The target is a DUF6934 family protein from Spirosomataceae, possibly a single domain of it: MTEPFYEFTILDKAHRFDFVSIGERIIKKTIIFHQTHHSGIYSLTLADITENQELDVYNVSDNGDMRTILSTVLRTISVFLERYPKAKVVFSGSTPSRTRLYQIAINHELSNFQSRFLIEGYTQKNGFEPFTKNKSYDGFAISVKKP

The starting nanobody, with residues numbered sequentially along each chain: QVQLVESGGGLVQAGGSLRLSCAVSGRTYGLDTMGWFRQAPGKEREFVATIVLISGRTLYADSVKGRFTISRDTAKNMVFLQMNSLKIEDTALYYCAVSDLPLGLPSTKESEFAYWGQGTQVTVSS

The two are predicted to dock like this:
């Protein structure tokens, strides 16, 4: 059973995904993919879109729907990698608790994701390694499996 | 697209204090860790201090622990280095830098920092 996710508007050649979080409040949010200084490696930013159309990356609101938001992020990673199959997406939560929620979301999608994607977990001790169910990670990477 | 401008350098007597500032402009998202590096004449550039922007977690070079404090003002997109009890060996060109890998862990390696300022000179006299 896949987790629910928000429908999003695909913008900027699939580098930006806007959606509306509907929970305790109605909050405009965006997910932006941007290339890092390492060739082929992208990161993503989850942000609130303020009334002034500015991005708030530091105070990303919890609207009682964080599980749905993180499932939405995972869906956008899938869409991004379908368009850019040579990319690798690196990401983590803005807090340790949000990073654990990503882990839970990945675990729920693991059987569907593993057929198409290589999923890695990051720890300070070992760096990136293949994602293992129920192991604690500080961050994640997702890329398309090579044929 | 990310621009860093340092300020606050100058001439100071040993035992004195300076506060360096680094302002970020252009793209202000997708940045993870900011830090200060320094380069003395004839030496390689070395790590001084870093701060993870979201969490505020810090890391310091052993040579500056207890004397320097790194801090951030995320609303102003600024990072600061308070330098106390300055020594002649602290004389260097001080660079602000920012990393773009979102692992939430402070980095001491120059190669992890994607964008650099032009530097501000700190000169400590006896």
């Amino acid at each position: 059973m896949t987790e629910p996710f928000y429908e999003f508007t695909i913008l900027d050649k699939a580098h930006r995904f806007d959606f509306v979080s509907i929970g305790e409040r109605i909050i405009k949010k965006t997910i932006i993919f941007h290339q890092t200084h390492h060739s082929g490696i992208y990161s993503l930013t989850l942000a609130d879109i303020t009334e002034n159309q500015e991005l708030d990356v530091y105070n990303v609101s919890d609207n009682g729907d964080m599980r749905t938001i993180l499932s939405t992020v995972l869906r956008t990673i899938s869409v991004f990698l379908e368009r850019y199959p040579k990319a690798k997406v690196v990401f983590s939560g803005s807090t340790p608790s949000r990073t654990r929620l990503y882990q839970i979301a990945i675990n729920h999608e693991l059987s569907n994701f593993q057929s198409r994607f290589l999923i890695e977990g990051y720890t300070q001790k070992n760096g990136f390694e293949p994602f293992t169910k129920n192991k604690s990670y500080d961050g994640f990477a997702i890329s398309v499996k090579k044929p | 697209q990310v621009q860093l401008v340092e300020s606050g350098g100058g001439l100071v007597q040993a035992g004195g204090s300076l506060r360096l500032s680094c302002a970020v402009s252009g793209r202000t998202y997708g940045l993870d860790t900011m830090g200060w590096f320094r380069q003395a004449p004839g030496k390689e550039r070395e790590f001084v201090a870093t701060i993870v922007l979201i969490s505020g977690r810090t890391l310091y070079a052993d040579s500056v622990k207890g004397r320097f404090t790194i801090s951030r003002d995320t609303a102003k997109n600024m990072v600061f280095l308070q330098m106390n009890s300055l020594k002649i060996e602290d004389t260097a060109l001080y660079y602000c830098a920012v990393s773009d890998l979102p692992l939430g862990l402070p980095s001491t390696k120059e190669s992890e920092f994607a964008y650099w300022g032009q530097g501000t000179q700190v000169t400590v006299s006896s």

Every structure and binding effect described here is computed, not measured.

Would a variant with D32Y and L105V outcompete the starting nanobody? Yes, predictions say it would, and it becomes the parent sequence. In CDR1, D32 has no lasting contact, whereas tyrosine reaches the target, hydrogen bonding to S43 and the L44 backbone. In CDR3, the smaller valine keeps target Q124 and trades Y122 for D138. Tyrosine's reach plausibly helps, though neither swap is tested alone.

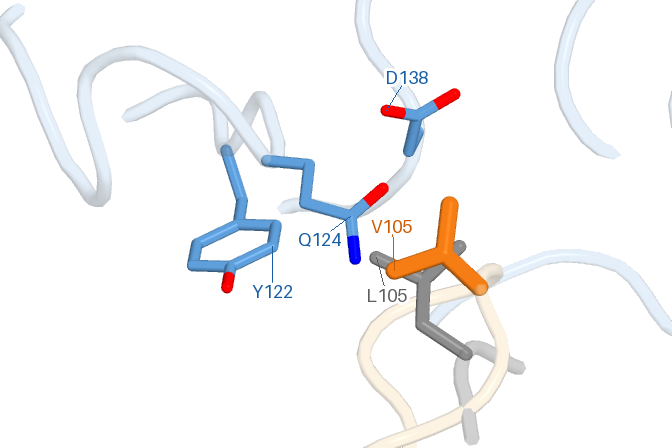
L105V beside target Y122, Q124 and D138, with the old side chain gray, the new one orange and target residues blue. These views use one predicted model apiece and draw its polar contacts as dashes; the text counts only contacts that most of the models share.

Would L103R with V105L be a step backward? Yes, predicted binding worsens. CDR3's L103 lies against target Y122 and F128, but arginine retains only Y122. Leucine at 105 gives up target D138, and binder P102 loses its backbone bond to S92. A charged side chain probably suits this aromatic patch poorly.

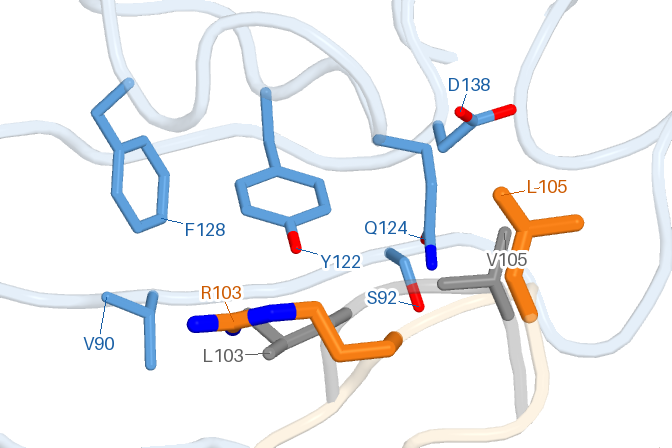
L103R and V105L near target Y122, Q124, F128 and D138.

Do I54G and E112D bring a gain in affinity? Yes, computed affinity improves, and both enter the parent sequence. Glycine in CDR2 gives up isoleucine's packing on target Y58 and S94, while CDR3 position 112 stays peripheral. Elsewhere, binder R57 forms a salt bridge with target D138, and binder V105 meets Y122. Removing bulk may let the loops settle closer.

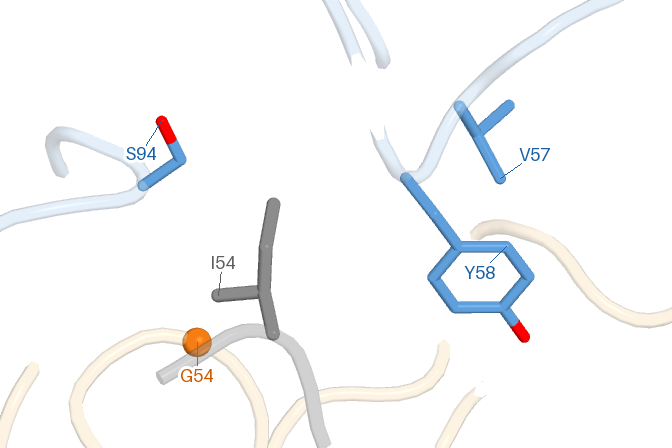
I54G near target V57, Y58 and S94.

Do G30L and P106G sacrifice binding strength? Yes, the model predicts a loss. Leucine rests on target H34, which glycine only brushes, but neighboring binder Y29 loses its packing on H34 and T45, and Y32 its bond to S43. In CDR3, G106 drops proline's backbone bond to target Q124. The new contact apparently fails to repay these losses.

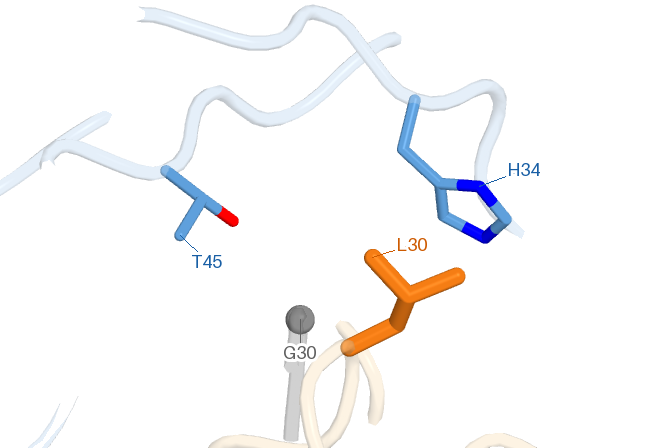
G30L beside target H34 and T45.

If P102G and F113Y were adopted, would they be worth keeping? Not especially; predicted binding barely changes, so the parent sequence stands. CDR3's P102 nestles against target S43, V90 and F91. Glycine, whose backbone has the NH that proline lacks, replaces that packing with further backbone bonds to S43 and S92. Position 113 only grazes target H37, and the R57 salt bridge disappears, so gains and losses may cancel.

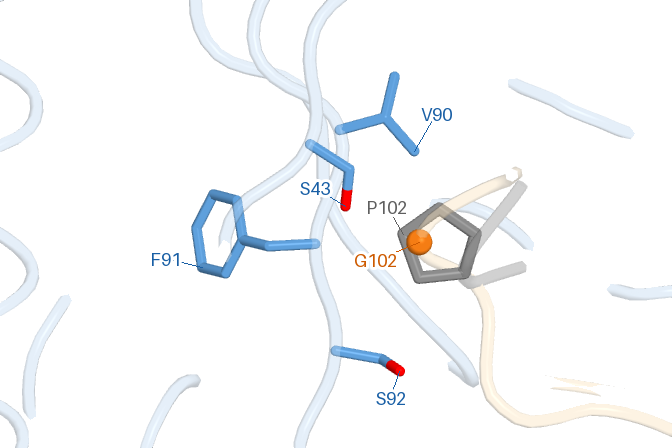
P102G among target S43, V90, F91 and S92.

Weaker or stronger: the binder with P106G and F113Y? Neither, by prediction. G106 loses the backbone bond to target Q124, and Y113 stays as marginal at H37 as phenylalanine. That bond seems dispensable, hinting that G30L contributed to the earlier decline.

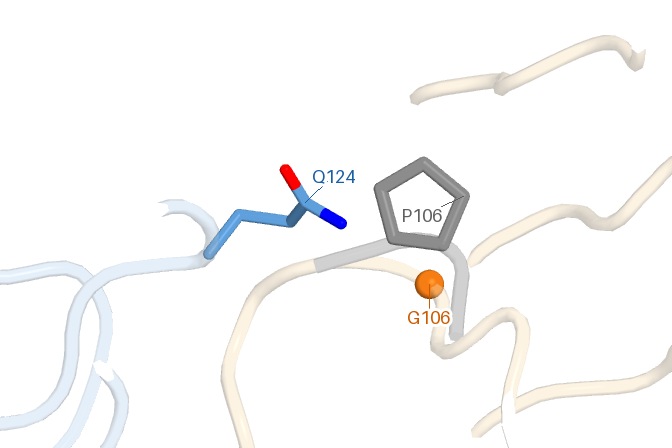
P106G next to target Q124.

Would a variant with G30L, P102G and S107F outcompete the parent sequence? Yes, it is expected to, and all three carry forward. L30 again covers target H34, while binder Y29 shifts to I32 and L55 and bonds to T45. G102 exchanges proline's packing for backbone bonds along the target strand, now including F91. CDR3's S107 has no steady partner, but phenylalanine meets target Y122. The first two swaps brought no gain in their earlier pairings, so F107 or the combination may be responsible.

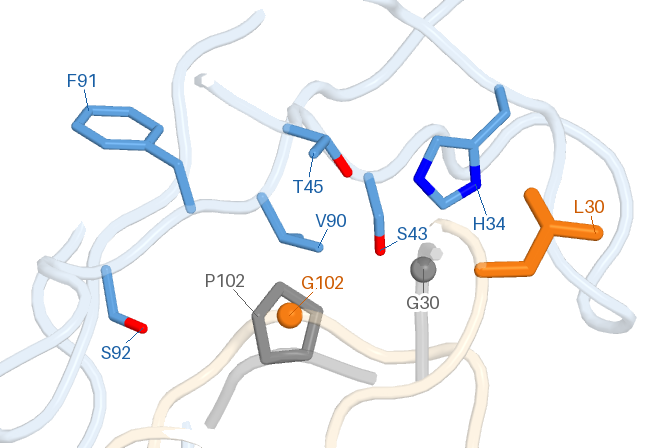
P102G and G30L with target H34, S43, T45, F91 and S92.

Would R57S with D100Y set the binder back? Yes, modelled binding worsens. Serine in CDR2 forfeits the salt bridge to target D138. In CDR3, D100 hydrogen bonds to both the side chain and backbone of target H37; tyrosine keeps T36 and S43 but leaves H37. Either lost polar anchor could explain the decline.

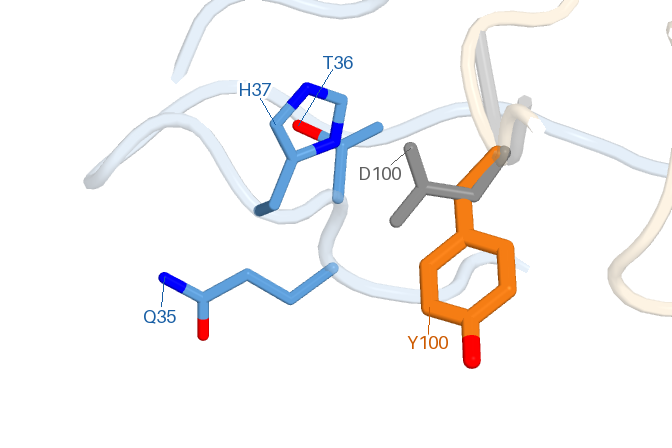
D100Y near target Q35, T36 and H37.

Does reverting with Y32D, G54I and G102P raise affinity? No, it reduces predicted affinity. I54 regains target Y58 and S94, and P102 packs against S43 and V90, but its backbone bonds to S43 and F91 go. D32 abandons all of tyrosine's contacts with target H34, S43, L44 and T45. The restored packing seems a poor exchange for this network.

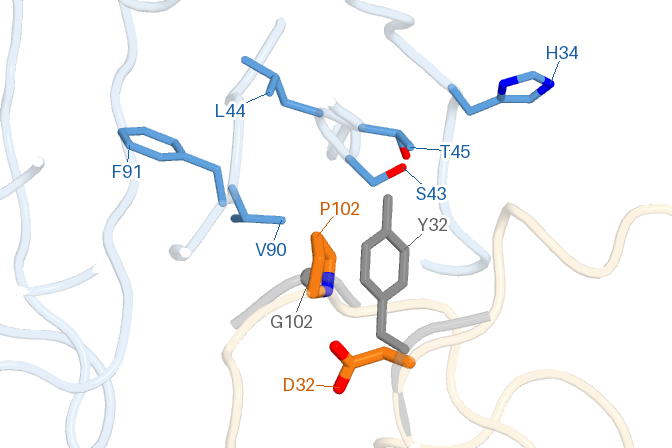
G102P and Y32D with target H34, S43, L44, T45 and F91.

Do Y29W and L31K cost binding strength? Yes, the predicted loss is large. Tryptophan leaves tyrosine's site at target I32, L55 and T45, making a backbone bond to Y58 instead. Where L31 only skims Y58, lysine lies along target S92, G93 and S94. Binder Y32 loses H34 and its packing on S43, suggesting that CDR1 has been pulled out of place.

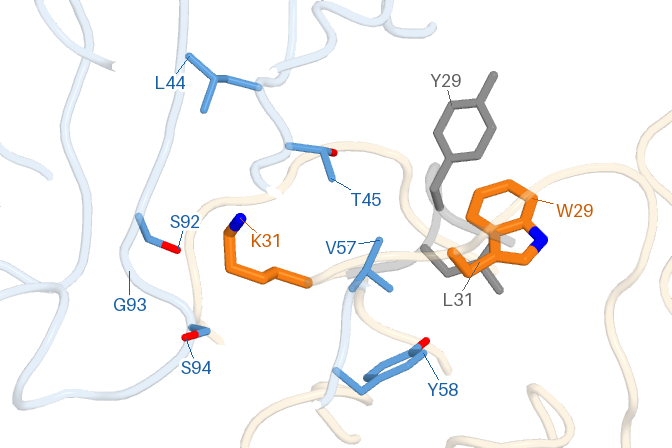
Y29W and L31K near target T45, Y58, S92, G93 and S94.

Would P106G and F113Y be worth adopting in the current parent sequence? Not especially; computed binding hardly moves. This time G106 keeps the backbone bond to target Q124, losing only proline's packing there, and Y113 still just brushes H37. Binder F107 also slips off Y122, so that contact alone is unlikely to be decisive.

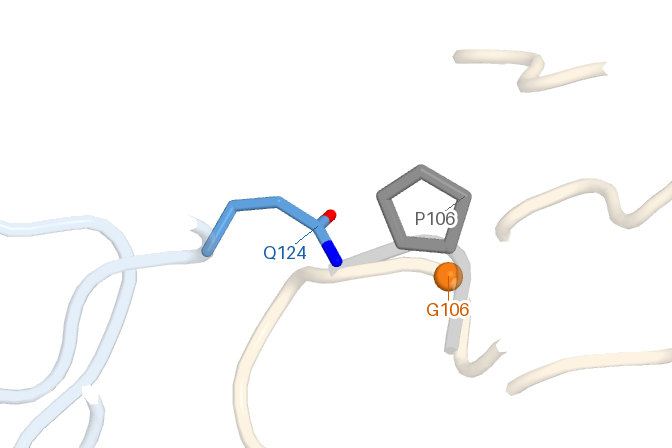
P106G beside target Q124.

Weaker or stronger: the binder with Y29W and A114Y? Weaker, the model predicts. Tryptophan now keeps tyrosine's contacts and adds target H34, while CDR3's Y114 touches H37 as alanine does. However, binder Y32 loses its bond to the L44 backbone, and binder S111 its bond to H38. The larger rings may disturb their neighbors.

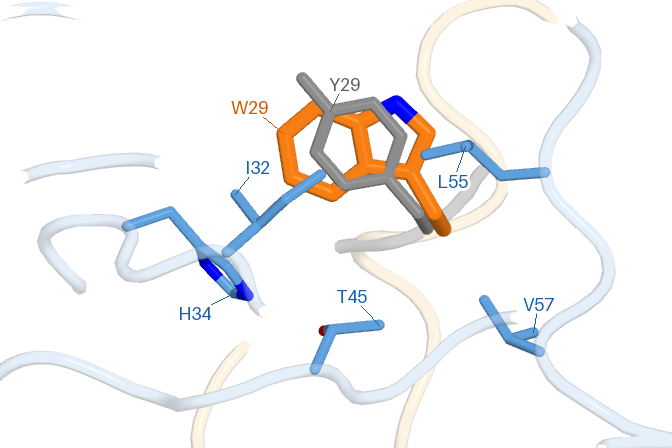
Y29W among target I32, H34, T45 and L55.

Would a variant with L30I and L59N beat the parent sequence? Plausibly not; predictions have them evenly matched. Isoleucine covers target H34 as leucine does, and CDR2 position 59 scarcely reaches target Q124 with either side chain. Both sites appear tolerant of these swaps.

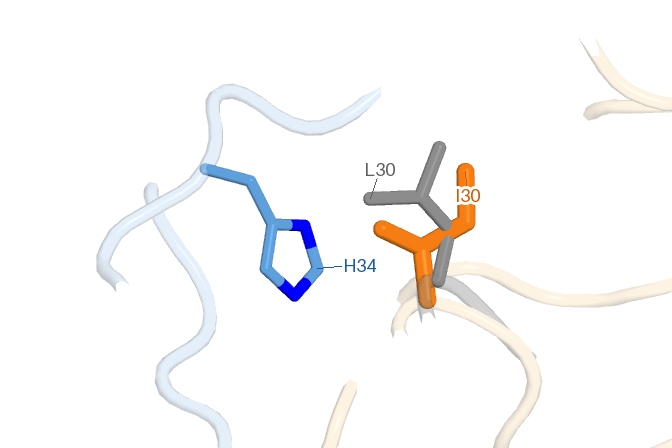
L30I against target H34.

Would V105I with A114I be a step backward? Yes, binding is predicted to worsen. I105 keeps valine's partners, target Y122, Q124 and D138, and I114 still touches H37, so direct contacts explain little. Binder F107 loses Y122, and S111 again loses H38, as it did with tyrosine at 114. Extra bulk there may be unwelcome.

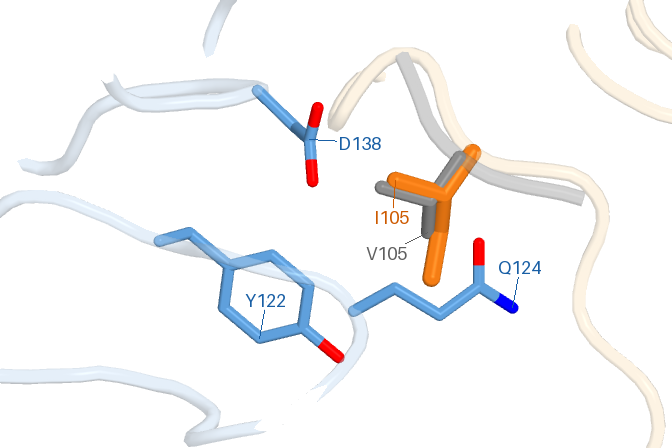
V105I with target Y122, Q124 and D138.

Are Y32R and L101K gain-of-affinity swaps? No, computed affinity falls sharply. Arginine still bonds to target L44 and T45 but loses the ring's contacts with H34 and S43. CDR3's L101 sits against target T36, H37 and H38, whereas lysine makes only glancing contact. The R57 salt bridge and the binder's backbone bonds to S43 also vanish. Flexible, charged chains seem poor substitutes on these histidine-lined surfaces.

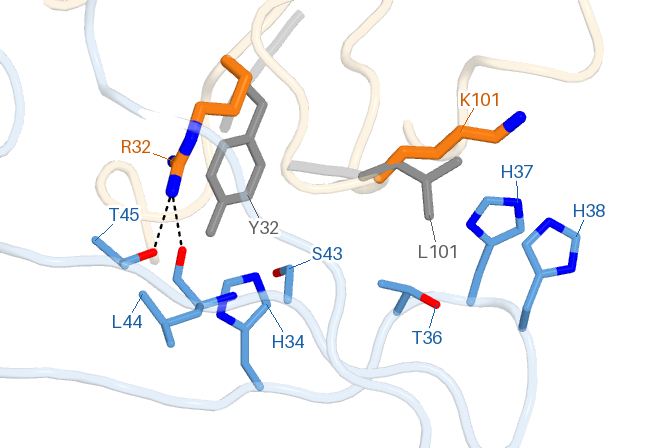
Y32R and L101K near target H34, T36, H37, H38 and S43.

Do L53I and G104T sacrifice binding strength? Yes, heavily, according to the prediction. CDR2's I53 meets target Y58 just as leucine does. CDR3's T104 keeps glycine's backbone bond to target S92 and adds a side-chain bond. Yet binder G102 loses F91, V105 loses Q124, and the R57 salt bridge breaks. A branched residue may distort a loop that needs glycine at 104.

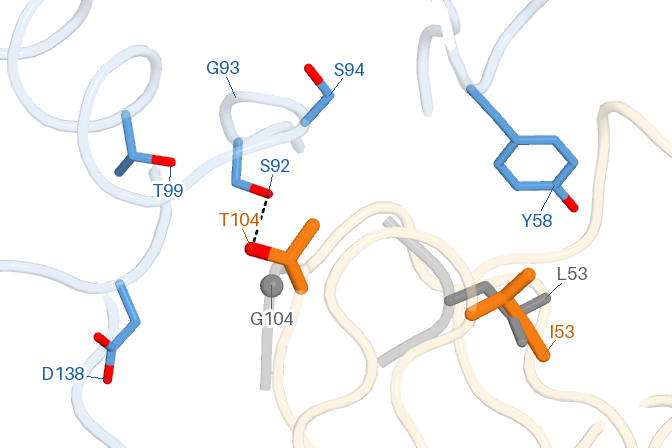
G104T and L53I near target Y58, S92 and D138.

If Y32F and L103M were adopted, would they be worth keeping? No, predicted binding declines. Without tyrosine's hydroxyl, F32 makes no hydrogen bonds and only grazes target L44 and T45. Methionine keeps leucine's contacts with target Y122, F128 and G139, trading V90 for F91 and S92, while binder G102 loses its bond to F91. The missing hydroxyl is a likely cause, though it is not isolated.

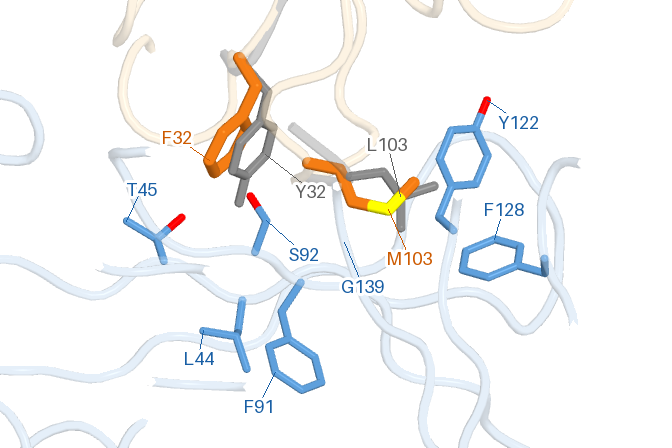
L103M and Y32F with target L44, T45, F91, Y122 and F128.

The best design, predicted with a confident interface to bind far better than the start, carries G30L, D32Y, I54G, P102G, L105V, S107F and E112D: QVQLVESGGGLVQAGGSLRLSCAVSGRTYLLYTMGWFRQAPGKEREFVATIVLGSGRTLYADSVKGRFTISRDTAKNMVFLQMNSLKIEDTALYYCAVSDLGLGVPFTKESDFAYWGQGTQVTVSS

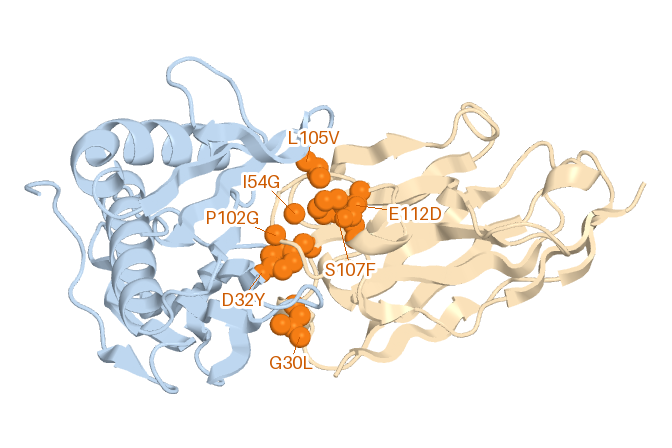
The final complex, with the target pale blue, the binder pale orange and side chains that differ from the start as orange spheres.

For this target, the predictions favor a CDR3 that lies close along the strands. That means aspartate at 100 bonding to target H37, leucine at 101 against T36, H37 and H38, and glycines at 102 and 104 making backbone bonds in the region of S43, F91 and S92. Leucine at 103 fills the patch around target Y122 and F128, flanked by a compact V105 and an aromatic F107.

In CDR1, they favor tyrosine at 32, offering both a ring and a hydroxyl to the surface from target H34 to T45, supported by Y29 and by leucine or isoleucine at 30. In CDR2, they favor glycine at 54 and arginine at 57, opposite target D138. Binder positions 59, 106 and 113 tolerate the swaps tried.

Although these inferences come from combined swaps, the predictions argue against charge at binder positions 31, 32, 101 and 103, tryptophan at 29, and added bulk at 104, 105 or 114. They also discourage gaining a new contact at the expense of neighboring hydrogen bonds.